Side-chain replacements in a nanobody against a bacterial PIN domain-containing protein

Target, the PIN domain-containing protein: MRVLIDTHVFIWWTSDVKKLSSRVHDLLLNPSTEAILSMVSIWEMQIKLSLGKLQFRTALSELVDDEINRNRIELLPLSLSHIYALSNLPNHHRDPFDRILIAQSMDEDLQILSIDEKFDAYGVKRLW

Starting nanobody (VHH): EVQLVESGGGLVQAGGSLRLSCVASGITMDFWLVAWYRQPPGNERDWVATILREDLFYADSVKGRFTVSRDNAKNTLYLQMNSLEPEDTATYYCWDRANKIWGQGTLVTVSS

Structure prediction before any mutation:
């Protein structure tokens, strides 16, 4: 099962797993789950770190490298098709990072792990 | 190649205890994310316990009764099972995420 994780799910997975729902926690532990992290989420985290709105115990680069190499998280690059898919999204969200993740979820036909029920308005397959 | 071998299974009466071991050979186990699963007869494989980095997680059905631990020097993952119940009867498997490898399993039978 291939799932796109939103930025908050990644932050909680690495820093505070108790904030994950039992469903998301079990999915991320499941050996058959292919968890996918968007480069857009990494960009969002880098901005929040620079603004002092996010803190990790280690450098973001080390955290991401560990998750890729030791947890086998797949990294999803941003493509032009993802960007162009934004033109088909209704205006339910104002957060540009969330809008790109939704567009990637639709374009790649991925289920998305997110607590944000507003994602449902786009018709994406959201799991929480 | 990497091989995980579980041991310590057997027949035990309800209320009893067993300690399972999972030893890696052919490669060093990456204890960053390692887990125990179990497959009851005729059922799907169920999650039991995980070591994730420095944190320990347990399925609700085993909390307070089972303890997962590791010994990096012996390249071994452990599962201490106390207060065993008949529903704990299963084949127990270890899993190492980084190497994407399952053990071969060890059978635990809990009689009433």
């Amino acid at each position: 099962m291939r799932v796109l994780i939103d930025t908050h799910v990644f932050i909680w997975w690495t820093s505070d797993v108790k904030k994950l729902s039992s469903r998301v926690h079990d999915l991320l532990l499941n050996p058959s789950t292919e968890a996918i992290l968007s480069m857009v989420s990494i960009w969002e985290m880098q901005i929040k770190l620079s603004l002092g709105k996010l803190q990790f115990r280690t450098a973001l680069s080390e955290l991401v490298d560990d998750e890729i190499n030791r947890n086998r998280i797949e990294l999803l690059p941003l493509s032009l098709s993802h960007i162009y898919a934004l033109s088909n999204l209704p205006n339910h969200h104002r957060d540009p990072f969330d809008r790109i993740l939704i567009a990637q979820s639709m374009d790649e036909d991925l289920q998305i792990l997110s607590i944000d029920e507003k994602f449902d308005a786009y018709g994406v397959k959201r799991l929480w | 190649e990497v091989q995980l071998v579980e041991s310590g299974g057997g027949l035990v009466q309800a209320g009893g205890s067993l300690r399972l071991s999972c030893v890696a050979s052919g490669i060093t186990m990456d204890f960053w994310l390692v887990a125990w699963y179990r497959q009851p007869p005729g059922n799907e494989r169920d999650w039991v316990a995980t070591i994730l980095r420095e944190d320990l997680f347990y399925a609700d059905s085993v909390k307070g009764r089972f303890t997962v631990s590791r010994d990096n020097a012996k390249n071994t993952l452990y599962l201490q099972m106390n207060s065993l119940e008949p529903e704990d009867t299963a084949t127990y498997y270890c899993w190492d995420r980084a190497n994407k490898i399952w053990g071969q399993g060890t059978l635990v039978t809990v009689s009433s």

Structures and effects on binding were all computed from predictions of the interface, and none was measured. Residues are numbered sequentially along each chain, not by an antibody scheme.

The site was largely helical. Target W13, V17, L29 and P31 offered nonpolar surface alongside a polar stretch formed by D66, E67, R70, N71 and R72. The binder's CDR1 lay mainly on that stretch, CDR2 reached target W13 and V17, and CDR3 ran past target P31 and N71. Framework residues also met target L29 and P31. Each step was made from, and compared with, the best design so far, called the reference.

The first step was W32N in CDR1, where tryptophan had rested against target D66, E67, R70 and N71. The predicted verdict was a severely impaired binder. The variant could not be placed reliably, suggesting that asparagine was too small to cover these side chains.

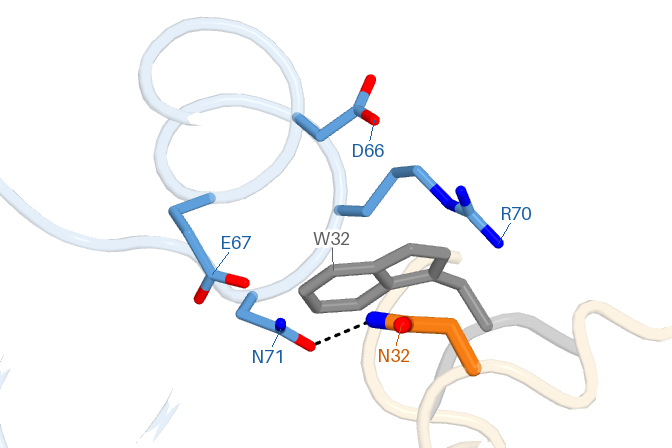
W32N is shown with the old side chain in gray, the new in orange, and target D66, E67, R70 and N71 in blue. The close-ups each come from a single predicted structure, whose polar contacts are dashed; the discussion ignores those that don't recur across predictions.

L52F, R97M and K100Y came together. Binder L52 had touched target W13, binder K100 had touched target R72, and binder R97 had hydrogen-bonded to target N71 and the backbone of L28 and L29. The predicted outcome was a large loss of affinity. No dependable pose emerged, and no single replacement could be blamed.

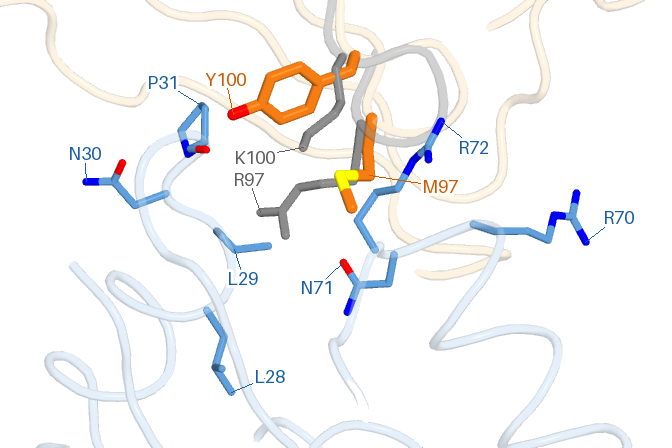
R97M and K100Y are overlaid on the earlier pose near target L28, L29, N71 and R72.

R53K replaced a CDR2 arginine that had hydrogen-bonded to the target's W13 backbone, touched its T14 and formed a salt bridge with its E67. With lysine, the modelled binder appeared to bind less tightly. Only a grazing contact with target T14 remained, perhaps because lysine lacked arginine's reach and spread of hydrogen-bond donors.

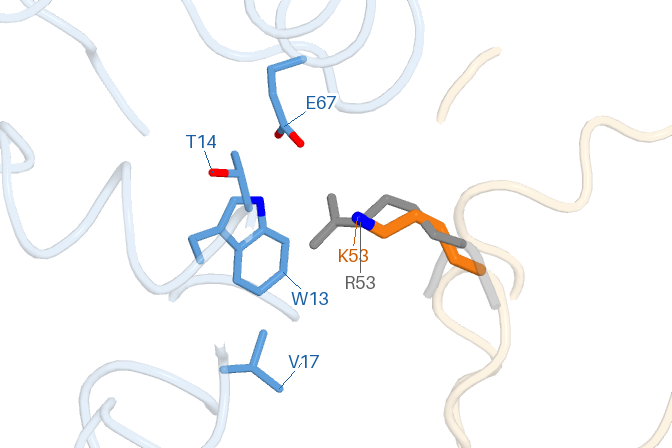
R53K is shown with target W13, T14, V17 and E67.

F57R removed a CDR2 ring that had lain against target V17 and H25. Predicted binding was diminished by it. Arginine kept both contacts and bonded to the backbone of target V17 and L20, while binder E54 gained a salt bridge to the target's own R57. Binder Y37, however, lost contact with target P31. The new polar bonds may not have repaid the cost of pulling a charge out of water.

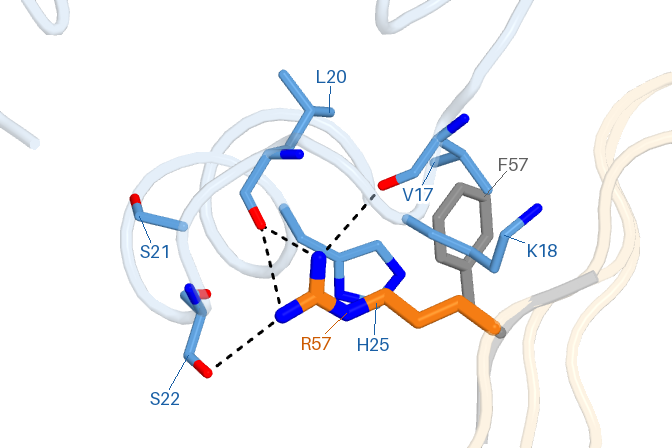
F57R is shown near target V17, L20 and H25, with the old binder laid onto the new pose.

L52M exchanged the CDR2 leucine beside target W13 for methionine. Set against the reference, its computed binding was inferior. Methionine reached both W13 and V17 of the target, but binder R53 no longer pressed against target T14. That loss, or the added flexibility, may have outweighed the extra contact.

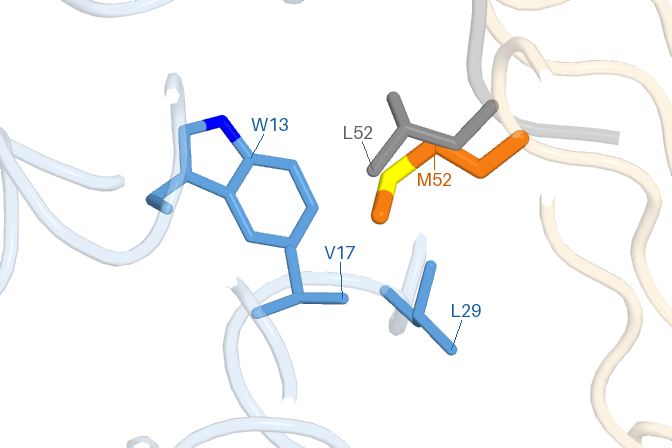
L52M is shown with target W13, V17 and L29.

R97E reversed the charge of the CDR3 residue bonded to target L28, L29 and N71. The computed verdict was a greatly impaired binder, with no reliable pose. Glutamate cannot donate hydrogen bonds to carbonyl oxygens, which probably made it a poor match here.

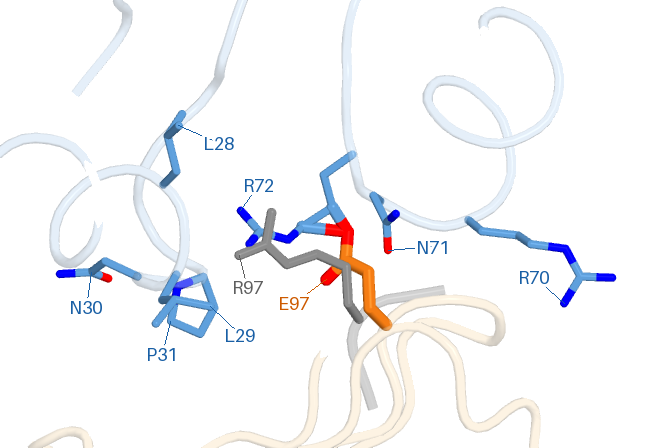
R97E is shown with target L28, L29 and N71.

L52Y put tyrosine in place of the leucine touching target W13. The prediction was a gain of affinity, and this variant became the reference. Tyrosine both lay against and hydrogen-bonded to target W13 and E67. Binder W32 gained a bond to target E67, and binder D30 settled against target R70. Binder R53 traded its earlier contacts for a bond to the target's T14 backbone. A ring tipped with a hydroxyl seemed to suit this boundary between nonpolar and charged surface.

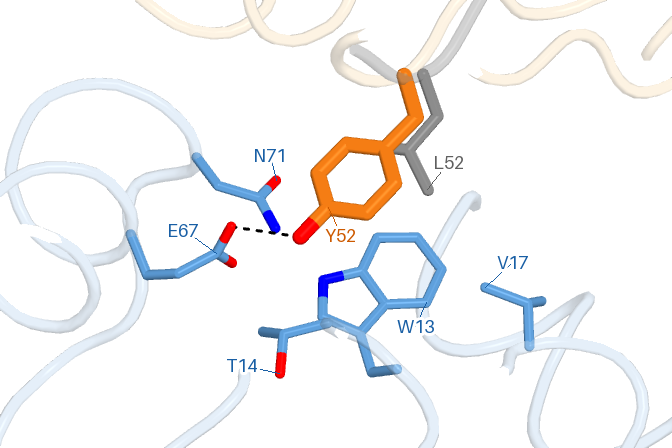
L52Y is shown with target W13, T14 and E67.

The next step combined D30Q, E54W and R97Q. Binder D30 and E54 had formed salt bridges with target R70 and R57, respectively, and binder R97 had held target L28, L29 and N71. The variant was predicted to bind far less tightly. Its placement was uncertain, and the costs of removing these charges could not be separated.

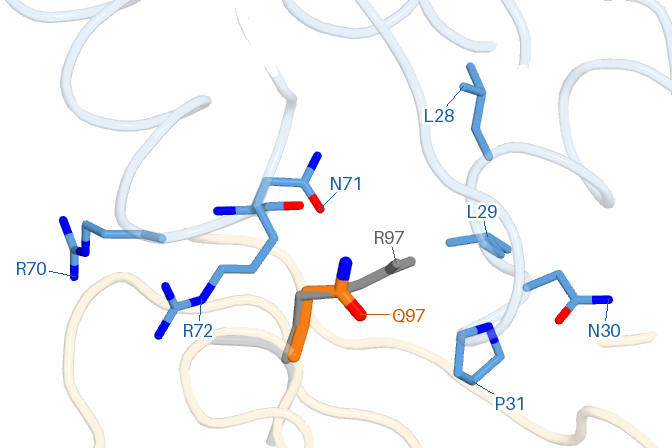
R97Q is overlaid on the earlier pose near target L28, L29 and N71.

R53K was then tried alongside Y52, where the arginine had bonded to the target's T14 backbone. Modelled binding was sharply diminished. Lysine kept that bond, but packing was lost between binder D30 and target R70 and between binder Y52 and target E67. Binder R97 switched a backbone bond from target L29 to N71. The damage seemed to come from a wider shift of the interface.

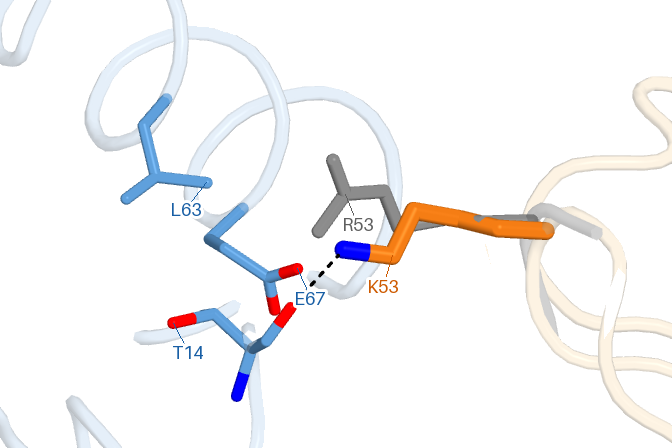
R53K is shown with target T14, L63 and E67.

R97K shortened the side chain bonded to target L28, L29 and N71. Its predicted binding was about the same as that of the reference, which was retained. Lysine gave up the target's L28 and L29 but bonded to the backbone and side chain of its N71 and touched its R72. A positively charged donor could apparently find alternative partners here.

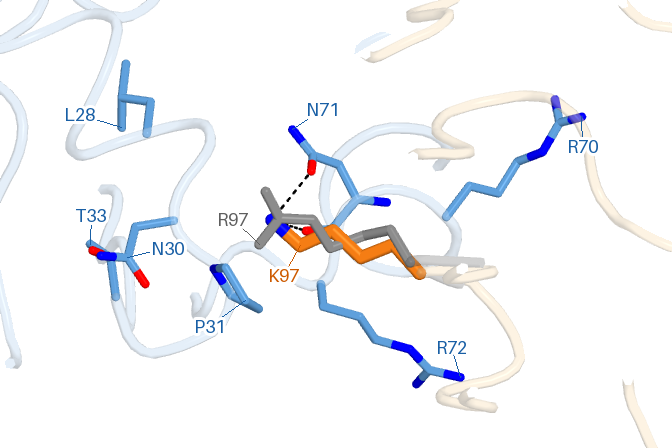
R97K is shown with target L28, N71 and R72.

Y52Q removed the ring that had engaged target W13 and E67. The modelled verdict was a badly impaired binder. No trustworthy pose was found, suggesting that hydrogen-bonding ability without the ring's shape and reach was insufficient.

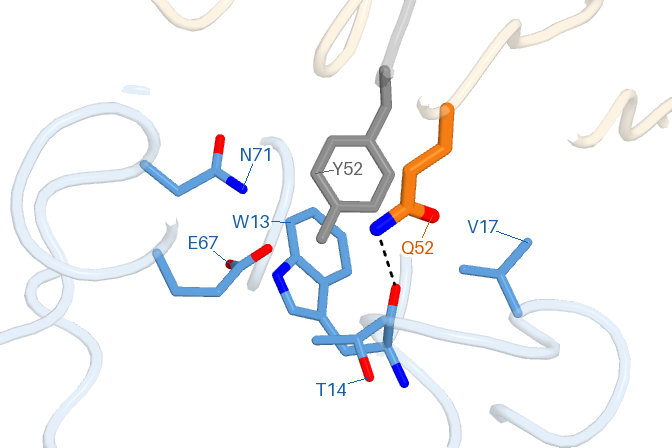
Y52Q is shown with target W13, V17 and E67.

W32K, Y52R and R97V together replaced the tryptophan on the target's polar stretch, the tyrosine at target W13 and E67, and the arginine at target L28, L29 and N71. A large loss of affinity was predicted. The complex had no well-defined arrangement, so the individual effects stayed unknown.

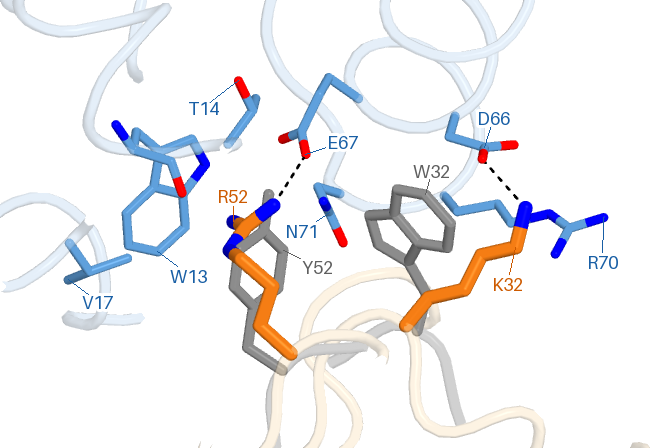
Y52R and W32K are shown with target W13, D66, E67 and R70.

T50M enlarged a CDR2 threonine that had touched target L29. In the model, the binder appeared to bind much less tightly. Methionine kept that contact, but target E67 lost its bond to binder W32 and its packing with binder Y52, and binder D30 no longer rested on target R70. The longer chain may have nudged the binder out of position.

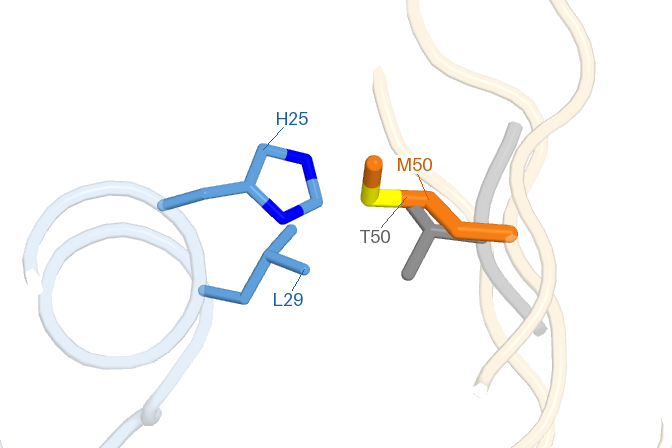
T50M is shown with target H25 and L29.

D55Y changed a CDR2 aspartate that had made no lasting contact with the target. Predicted binding was enhanced, and the replacement joined L52Y in the reference. Tyrosine lay against target V17, and binder F57 now also reached target L29. The gain probably came from covering more nonpolar surface without sacrificing a contact.

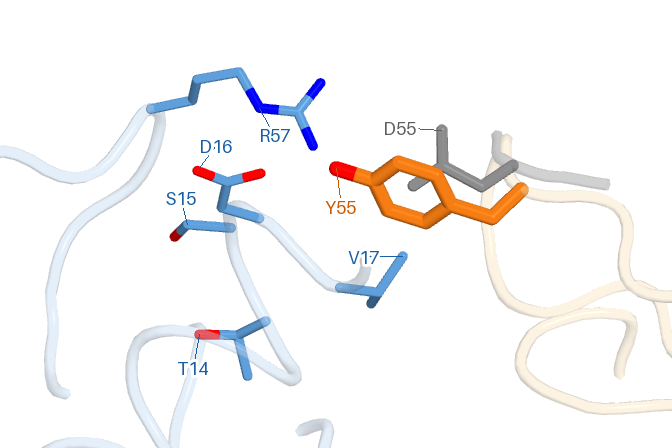
D55Y is shown with target S15, D16 and V17.

R97K was repeated on this reference, where arginine had bonded to target L28, L29 and N71 and touched target R72. Computed binding was essentially indistinguishable, so arginine stayed. Lysine again relied on target N71 and R72, which apparently made up for the lost bonds.

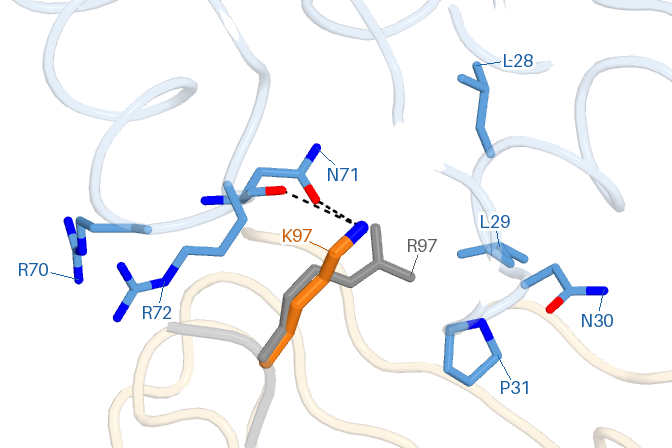
R97K is shown with target L28, L29, N71 and R72.

L33F enlarged a CDR1 leucine that had touched target W13. The predicted verdict was an impaired binder. Phenylalanine added a contact with target L29, but a backbone hydrogen bond between binder A98 and target R70 disappeared. The ring may have been hard to accommodate in this version of the loop.

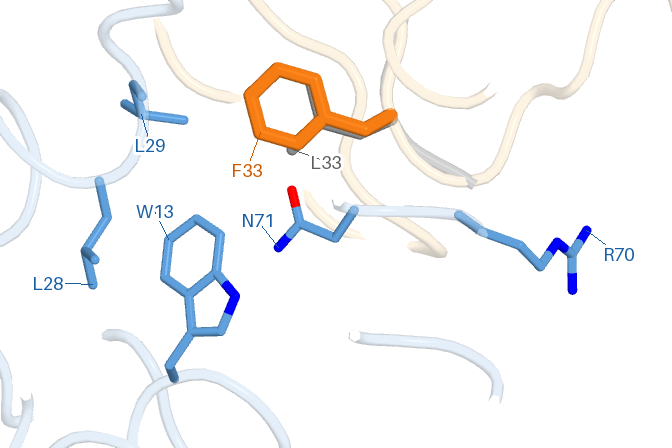
L33F is shown with target W13, L29 and R70.

M29D, W32Y and L33F were then combined in CDR1. Binder M29 had had no steady partner, W32 had covered the target's polar stretch and bonded to its E67, and binder L33 had touched target W13. The predicted outcome was a gain of affinity, and all three entered the reference. Binder D29 made no consistent contact, Y32 preserved tryptophan's contacts, and F33 met target W13, L29 and N71. Binder D30 exchanged its salt bridge and packing with target R70 for a backbone bond, and binder Y37 lost its bond to target L29. The smaller Y32 might have made room for F33, but the contacts did not establish which replacement helped.

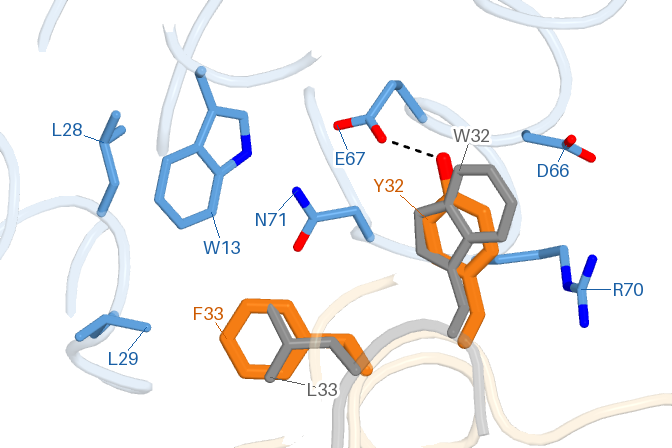
W32Y and L33F are shown with target W13, L29, E67, R70 and N71.

T50S, Y52T and R53S shortened three CDR2 side chains. The threonine had touched target L29, the tyrosine had engaged target W13 and E67, and the arginine had bonded to target T14 while lying near the like-charged target R57. The variant was expected to bind far less tightly and was not kept. It had no reliable pose, and any relief of repulsion was presumably outweighed by lost contacts.

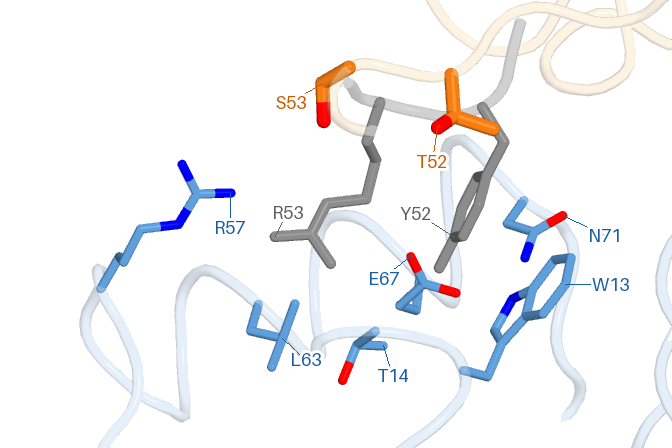
Y52T and R53S are overlaid on the earlier pose near target W13, T14, R57 and E67.

The best design carried M29D, W32Y, L33F, L52Y and D55Y. Its interface was confidently modelled, and its predicted binding was far better than that of the starting nanobody.

Final sequence: EVQLVESGGGLVQAGGSLRLSCVASGITDDFYFVAWYRQPPGNERDWVATIYREYLFYADSVKGRFTVSRDNAKNTLYLQMNSLEPEDTATYYCWDRANKIWGQGTLVTVSS

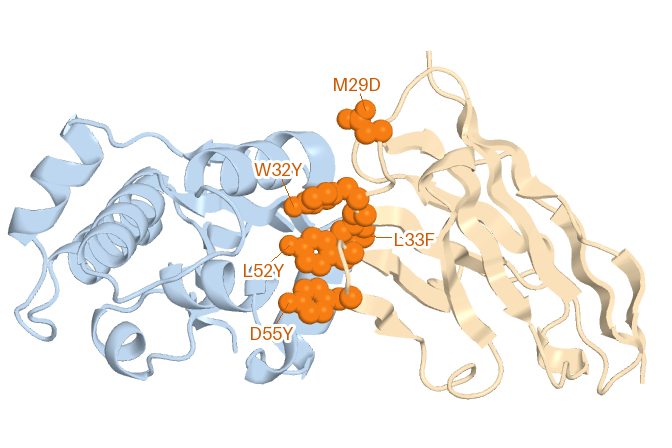
The final complex is shown with the target in pale blue, the binder in pale orange, and side chains that differ from the start as orange spheres.

Overall, the predictions favored aromatic side chains in CDR1 and CDR2, supported by positively charged hydrogen-bond donors. The clearest preferences were for tyrosine at binder position 52, bridging target W13 and E67, and at 55, covering target V17 and, in the final design, bonding to the target's S15 backbone. Position 32 was served by tryptophan or tyrosine across the target's polar stretch, while phenylalanine at 33 was favored only together with M29D and W32Y. Position 97 accepted arginine or lysine beside target N71, but position 53, at target T14, preferred arginine. Threonine at 50 and phenylalanine at 57 were worth keeping over target L29.

The predictions argued against asparagine at binder position 32, flexible methionine or glutamine at 52, the longer methionine at 50, arginine at 57 and a negative charge at 97. An added contact was not enough on its own, since several replacements that gained one disturbed another and were predicted to bind less well.